Engineer: The target is an Acinetobacter protein containing a lysozyme inhibitor LprI-like N-terminal domain. The site lies mostly on its helices, and the binder is a 94-residue minibinder.

Target sequence, possibly a single domain: MNAISKLFILNILFISLNSYAVSPEDFLYQDALKIQCKERSPMQEDLMYCVSRSYLESDKKLNIEYRKRMKILKGIKKEKLLASQRLWLKNRKNKCNSEYAAAEEGREAPIYLIDCYAQENYQRVRFIKNYK

Starting binder: PPLAELARDPEGRSPVVAFVRSARREGKEPEEVIADLREIAATSDDPQVRGDAEILIEALESGSDELVEEALAGLDESDQRPGRPLVRRLRARR

The predicted pose of the binder on its target:
Amino acid sequence: MNAISKLFILNILFISLNSYAVSPEDFLYQDALKIQCKERSPMQEDLMYCVSRSYLESDKKLNIEYRKRMKILKGIKKEKLLASQRLWLKNRKNKCNSEYAAAEEGREAPIYLIDCYAQENYQRVRFIKNYK
Amino acid sequence: PPLAELARDPEGRSPVVAFVRSARREGKEPEEVIADLREIAATSDDPQVRGDAEILIEALESGSDELVEEALAGLDESDQRPGRPLVRRLRARR
Repeated sequence: MNAISKLFILNILFISLNSYAVSPEDFLYQDALKIQCKERSPMQEDLMYCVSRSYLESDKKLNIEYRKRMKILKGIKKEKLLASQRLWLKNRKNKCNSEYAAAEEGREAPIYLIDCYAQENYQRVRFIKNYK
Repeated sequence: PPLAELARDPEGRSPVVAFVRSARREGKEPEEVIADLREIAATSDDPQVRGDAEILIEALESGSDELVEEALAGLDESDQRPGRPLVRRLRARR
């Protein structure tokens, strides 16, 4: 068995271990920024457009604010924000996957996941803007 | 009782947060708290408990009290998210 085959076997095991976790990218509607969502509709399709839009907008805002803050921070404060962001990404994933799992394979499980990510992103934008 | 049982809370918040805050009030050294968290992460059958423990281990290993307090607060914030009207509508349909 050559080195490529060993890497393929390790990747299969790694994929199996990670199949317990999902992300918004597994479900979101990529074109949600082009379509005005119907916020008051009870329809699954419209709700998916709304949460996908909120996630895409909040993710963009988060990346912009994080990069802006990291450009001006120096020394220990920059290192602390980097460490804080890494831990926060893990917390967001853990928290939002718990909400996804709690829906027990219901049709709305992706909506809970994507909304959770979007709301976490907006909260994080506020934290980063006020970071000293 | 076993450390994993002390960290269990089937009804709510992250019980690992309560455990770590109690240990720190008691003056336990970070290394001792990390060891307890590693046992919790190794033995809990709740993926959220395992993940929360791992987050707090990383924070404690940093040596930064500020990062530890931030991690503790972040793990608690799920109880303080009032503005999720879409989720409230979905739960009302159940």

Analyst: Every structure and binding effect here is computed rather than measured. Each candidate is compared with the incumbent, the best design so far. Residues belong to the binder unless we call them the target's.

Engineer: Consider E58H+E70V. In helix 3, E58 rests on target L87 and salt-bridges target K90. In helix 4, E70 contacts target S84, R124 and F127. Does the pair raise, lower or preserve predicted binding?

Analyst: Lowers it sharply, and no reliable pose emerges. Losing two salt bridges may explain it, but the mutations' effects can't be separated.

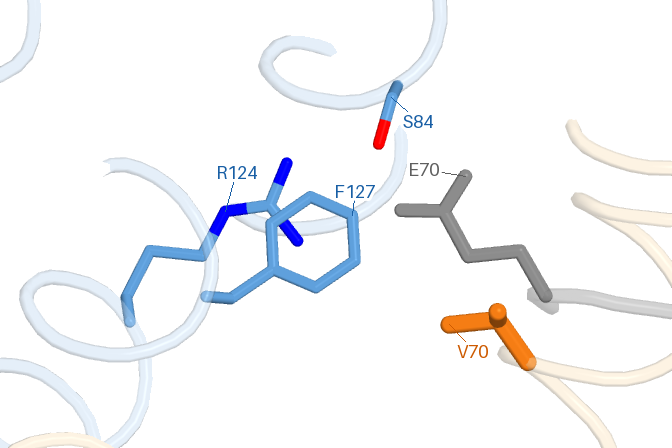
E70V overlaid on the earlier pose, with the old side chain gray, the new one orange, and target S84, R124 and F127 blue. Dashes in these pictures mark polar contacts in a single prediction; the text counts only contacts that most of the models share.

Engineer: L75 in helix 4 lies against target N91. Is predicted binding better after L75V, or not?

Analyst: Better, yes, by a lot, making this the incumbent. V75 only grazes target N91 and K95, while R84 gains packing against target D115. A smaller side chain may let the helix settle more comfortably.

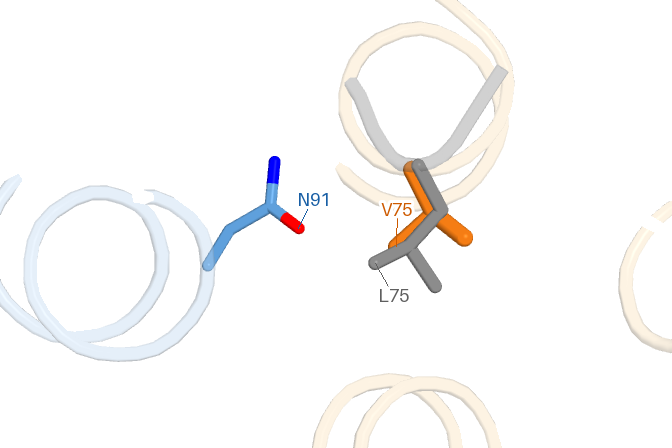
L75V beside target N91.

Engineer: E58S alters the glutamate on target L87 and K90. Tell me whether it gains or loses affinity.

Analyst: It loses a great deal of predicted affinity. Serine scarcely reaches either residue, and R84 trades target E99 and D115 for other partners. The glutamate's length and charge probably both matter.

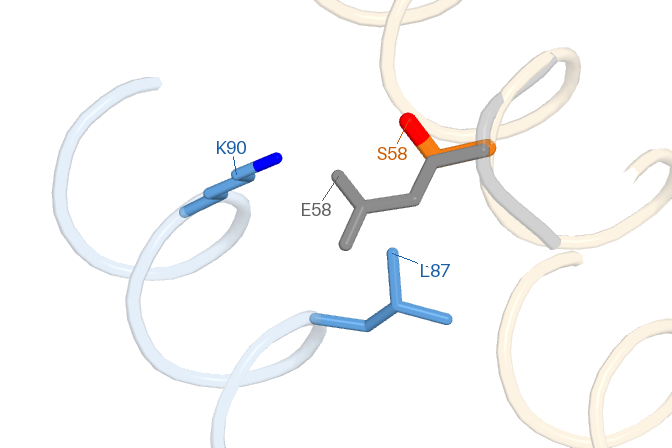
E58S with target L87 and K90.

Engineer: E77 in helix 4 salt-bridges target K95 and hydrogen-bonds to target Q123, but sits near the like-charged target E120. Does E77W give better affinity than the incumbent has?

Analyst: No, poorer predicted affinity. Tryptophan leans on target K95 without those polar bonds, and R81 and R94 lose salt bridges. Removing the repulsion apparently doesn't repay those losses.

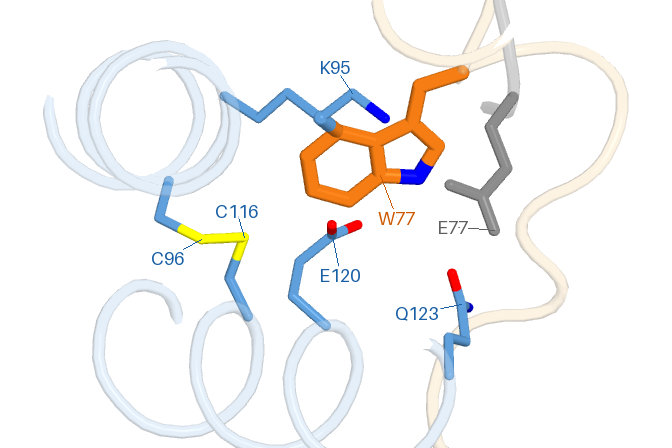
E77W among target K95, C96, C116, E120 and Q123.

Engineer: I55 in helix 3 sits against target K90 and N91. Give a verdict on I55V: tighter, looser or the same?

Analyst: Looser, as modelled. Valine keeps both contacts and adds target L87, but Q48 loses its backbone hydrogen bond with target N94. Isoleucine's extra carbon may position the helix better.

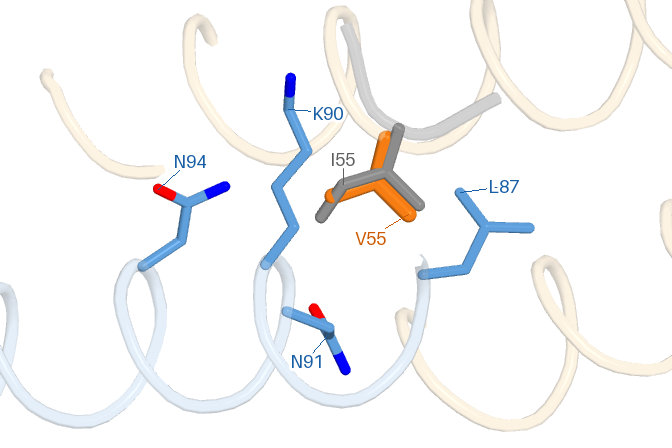
I55V with target L87, K90, N91 and N94.

Engineer: E58R reverses the charge that lies on target L87 and pairs with target K90. Tag it better, worse or tie.

Analyst: Far worse in the prediction, with no dependable pose. Arginine probably turns attraction to that lysine into repulsion.

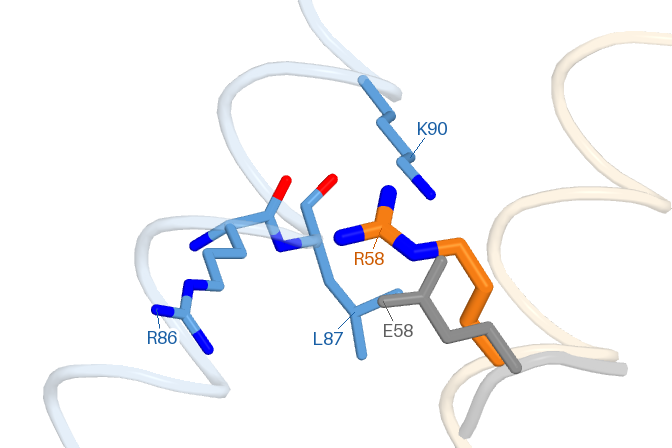
E58R overlaid on the earlier pose, near target R86, L87 and K90.

Engineer: Consider D52Q, at a helix 3 aspartate that hydrogen-bonds to target N94. Does it raise, lower or preserve binding?

Analyst: Raises predicted binding, so D52Q joins L75V. Q52 only brushes target N94, but R91 gains a salt bridge to target E99, V87 meets target D115, and R84 exchanges target E99 for target S54. The benefit may come from this wider rearrangement.

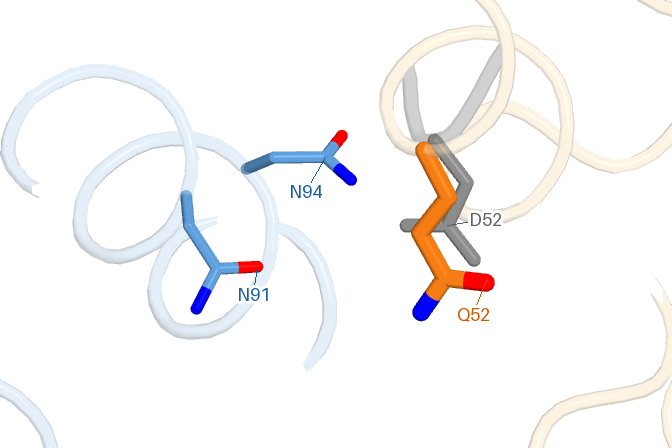
D52Q beside target N91 and N94.

Engineer: E58 holds target L87 and K90, while D79 in helix 4 skims target K95. Is binding better after E58R+D79Q, or not?

Analyst: It's predicted to be much worse, without a trustworthy pose. E58R does that alone, so we learn little about D79Q.

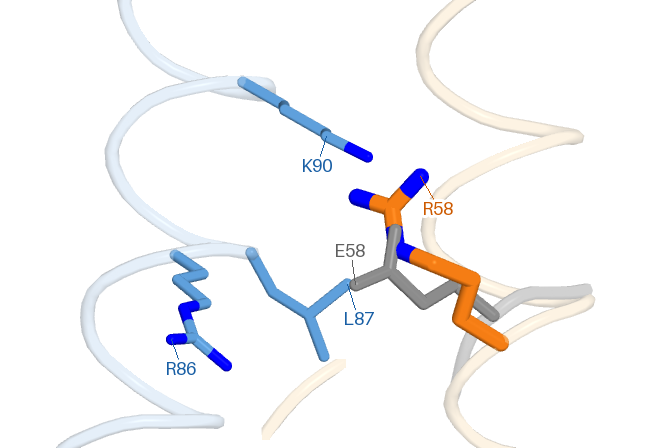
E58R placed on the earlier pose, with target R86, L87 and K90.

Engineer: Loop residue S64 grazes target K80, and Q80 in helix 4 has no stable contact. Tell me whether S64D+Q80P gains or loses affinity.

Analyst: Neither; computed affinity is about unchanged, and the incumbent stays. D64 forms a salt bridge with target K80. Proline might offset that by straining the helix, or both effects might be small.

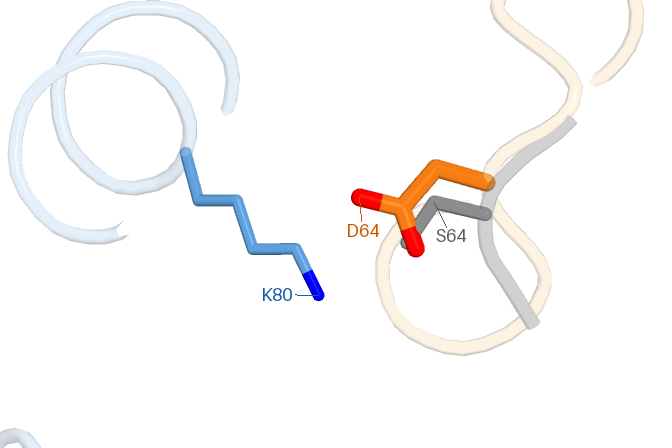
S64D beside target K80.

Engineer: R91 in helix 5 pairs with target E99 and rests on target Y112. Does R91Y improve on the incumbent's affinity?

Analyst: No, expected affinity is poorer. Tyrosine lies against target E108 and Y112, but that packing seems a poor exchange for the salt bridge.

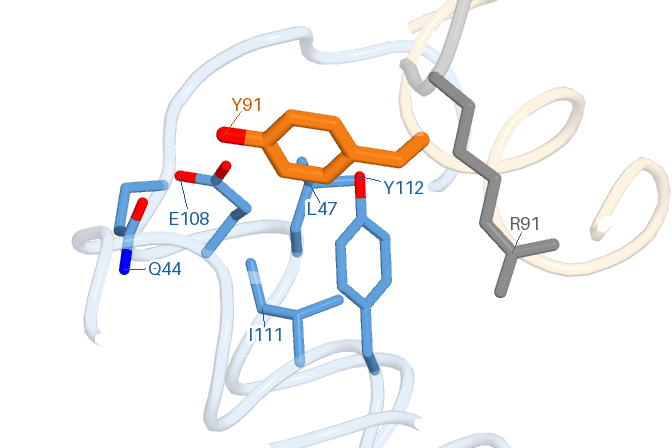
R91Y with target Q44, L47, E108, I111 and Y112, the old binder overlaid on the new pose.

Engineer: S78 in helix 4 hydrogen-bonds to target E120 and has a backbone bond with target K95. Your verdict on S78P: tighter, looser or the same?

Analyst: About the same by prediction, so it isn't kept. Proline makes no lasting contact, though new packing of R84 against target C50 and V51 may compensate.

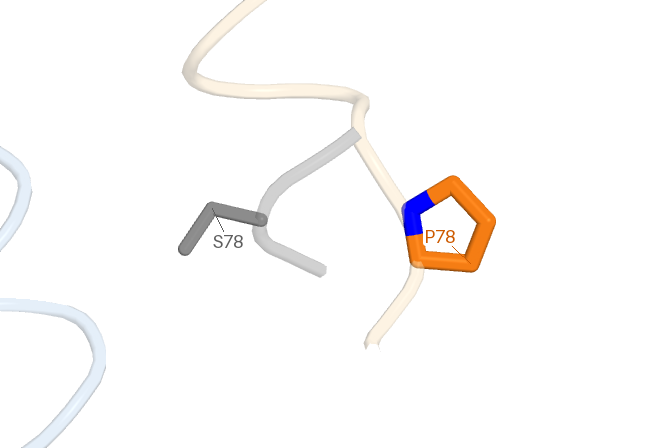
S78P, the old binder overlaid on the new pose, with no target residue near enough to draw.

Engineer: R89 in helix 5 bonds to the backbone of target E39, near the positive target R40. Terminal R94 salt-bridges target E108. Tag R89E+R94N better, worse or tie.

Analyst: A predicted tie, leaving the incumbent in place. E89 has no steady partner, N94 hydrogen-bonds to target E108 and Y112, and R81 gains a salt bridge to target E99. Gains and losses plausibly cancel.

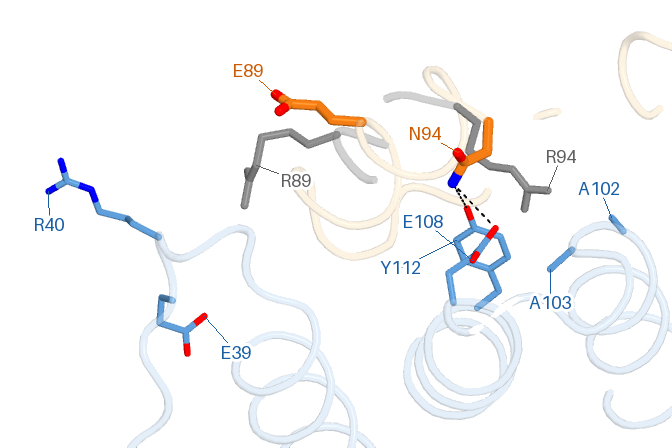
R89E+R94N with target E39, R40, A102, A103, E108 and Y112.

Engineer: Consider A59R, where the helix 3 alanine just reaches target L87. Does it raise, lower or preserve binding?

Analyst: Lowers predicted binding greatly. No reliable pose is available to explain it, but a long, charged side chain may not fit beside that leucine.

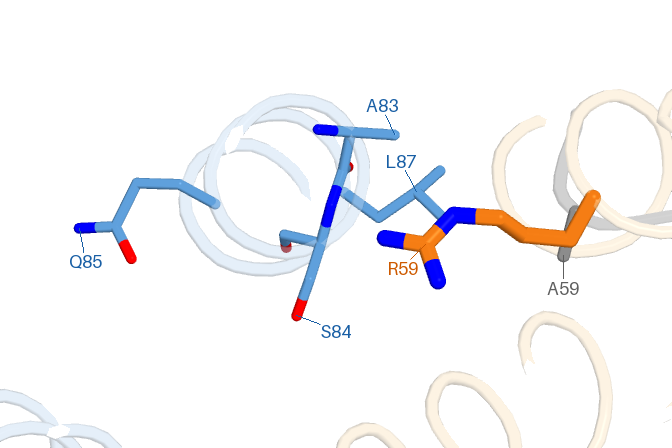
A59R overlaid on the earlier pose, near target A83, S84, Q85 and L87.

Engineer: P47 in helix 3 brushes target N94, and A92 in helix 5 has no regular partner. Is binding better after P47E+A92P, or not?

Analyst: Not better; it's modelled as worse. E47 still only brushes target N94, while R89 loses its bond to target E39, and L90 and R94 lose packing against target E108. Proline may distort helix 5, though neither mutation is isolated.

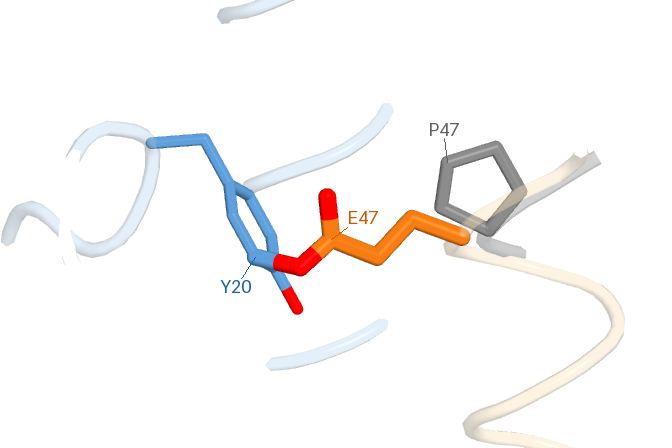
P47E with target Y20.

Engineer: P47 and its helix 3 neighbor G51 both lightly touch target N94. Tell me whether P47E+G51E gains or loses affinity.

Analyst: It loses predicted affinity heavily. E47 remains peripheral, E51 presses on target N94, and Q48 loses its backbone bond there. Crowding at position 51 is plausible, but P47E may contribute.

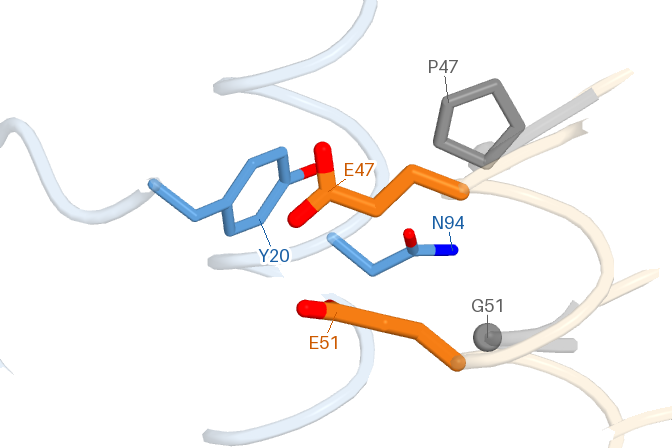
P47E+G51E with target Y20 and N94.

Engineer: V75 makes only glancing contact with target N91. Does V75D give better affinity than the incumbent has?

Analyst: No, far poorer computed affinity. Aspartate finds no stable partner, and E70 loses its packing against target F127. Drawing an unpaired charge out of water is probably costly here.

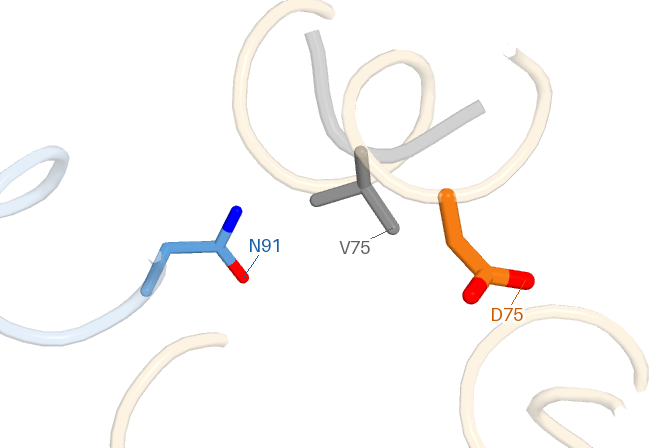
V75D beside target N91.

Engineer: S64 and D79 skim target K80 and K95, respectively. Give a verdict on S64D+D79S: tighter, looser or the same?

Analyst: Tighter, as predicted, and both enter the incumbent. D64 salt-bridges target K80, while S79 has no steady contact. The bridge may help, but it also appears in the S64D+Q80P tie, so the credit belongs to the pair.

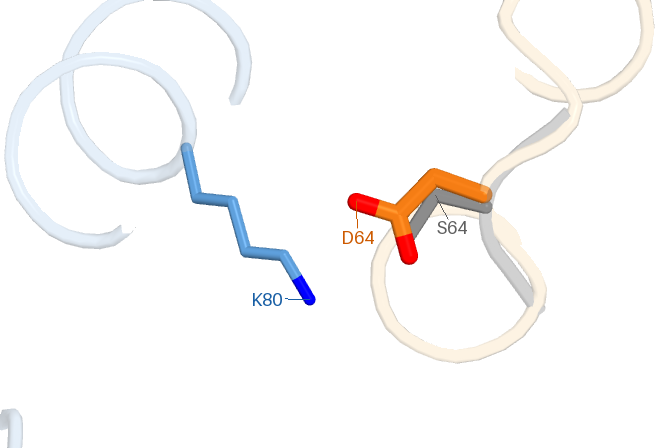
S64D with target K80.

Engineer: V75T changes the valine grazing target N91 to a residue of similar shape. Tag it better, worse or tie.

Analyst: Worse, in the prediction. Threonine lightly touches target N91 and K95, and S78 loses its hydrogen bonds. Since a hydroxyl replaces a methyl at nearly equal size, the position appears to prefer nonpolar chemistry.

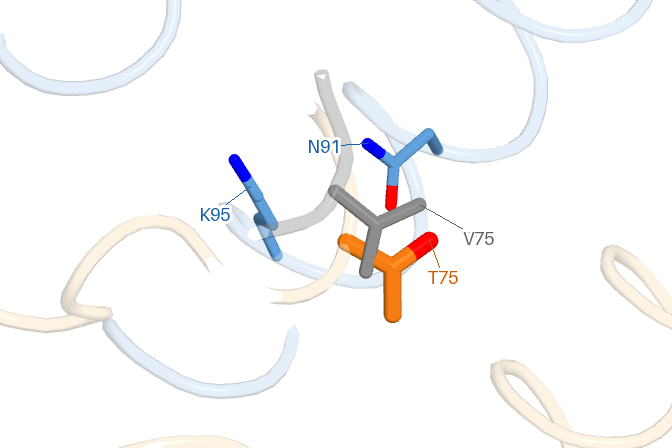
V75T beside target N91 and K95.

Engineer: Consider R81N. This loop arginine salt-bridges target E120, rests on target Q123 and has a backbone bond with target K95. Does the mutation raise, lower or preserve binding?

Analyst: Lowers expected binding. Asparagine hardly reaches target Q119, E120 and Q123, and S78 again loses its hydrogen bonds. Arginine's reach and charge likely anchor this loop.

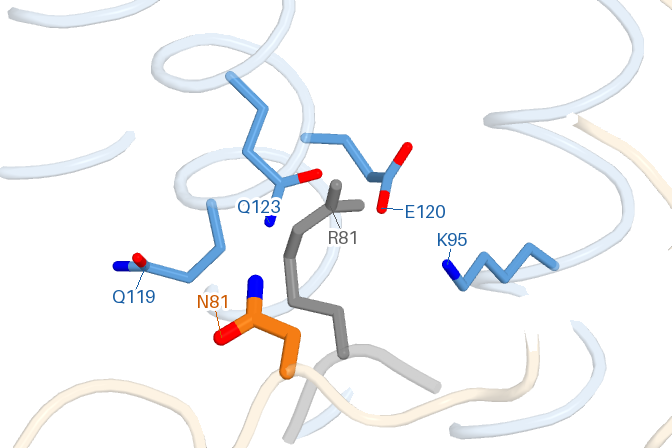
R81N among target K95, Q119, E120 and Q123.

Engineer: Which design is best overall?

Analyst: The one carrying D52Q+S64D+L75V+D79S, predicted to bind far better than the start, with a confidently modelled interface.

Its sequence: PPLAELARDPEGRSPVVAFVRSARREGKEPEEVIADLREIAATSDDPQVRGQAEILIEALESGDDELVEEALAGVDESSQRPGRPLVRRLRARR

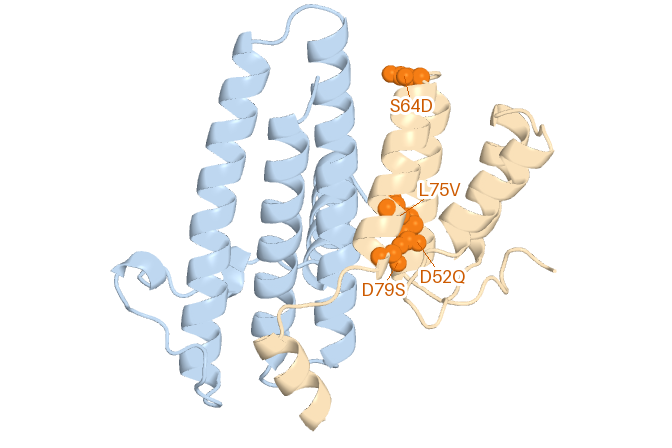
The whole final complex, with the target pale blue, the binder pale orange, and side chains that differ from the start as orange spheres.

Engineer: What does this target want from a binder?

Analyst: The predictions favor charged side chains that reach an opposite charge: E58 to target K90 above all, R81 to target E120, and R91 to target E99. They also prefer glutamate to tryptophan at 77, isoleucine to valine at 55, and glutamine to aspartate at 52. Position 75 does best small and nonpolar, with valine ahead of leucine, threonine and aspartate. D64, which joins E66 at target K80, is favored together with S79.

The modelled interface also rests on Q48 at target N94 and S98, L67 and E70 around target S84, and R84 at target D115. In helix 5, L86, V87 and L90 cover the hydrophobic patch of target L47, I111 and Y112. No candidate probes these positions singly.

The predictions argue against shortening or reversing the acid at 58, putting arginine at 59, or making 75 polar. Bulk at 51 and proline at 92 are suspect too, though each appears only alongside P47E. A residue that scarcely touches this target can still matter greatly to the predicted fit.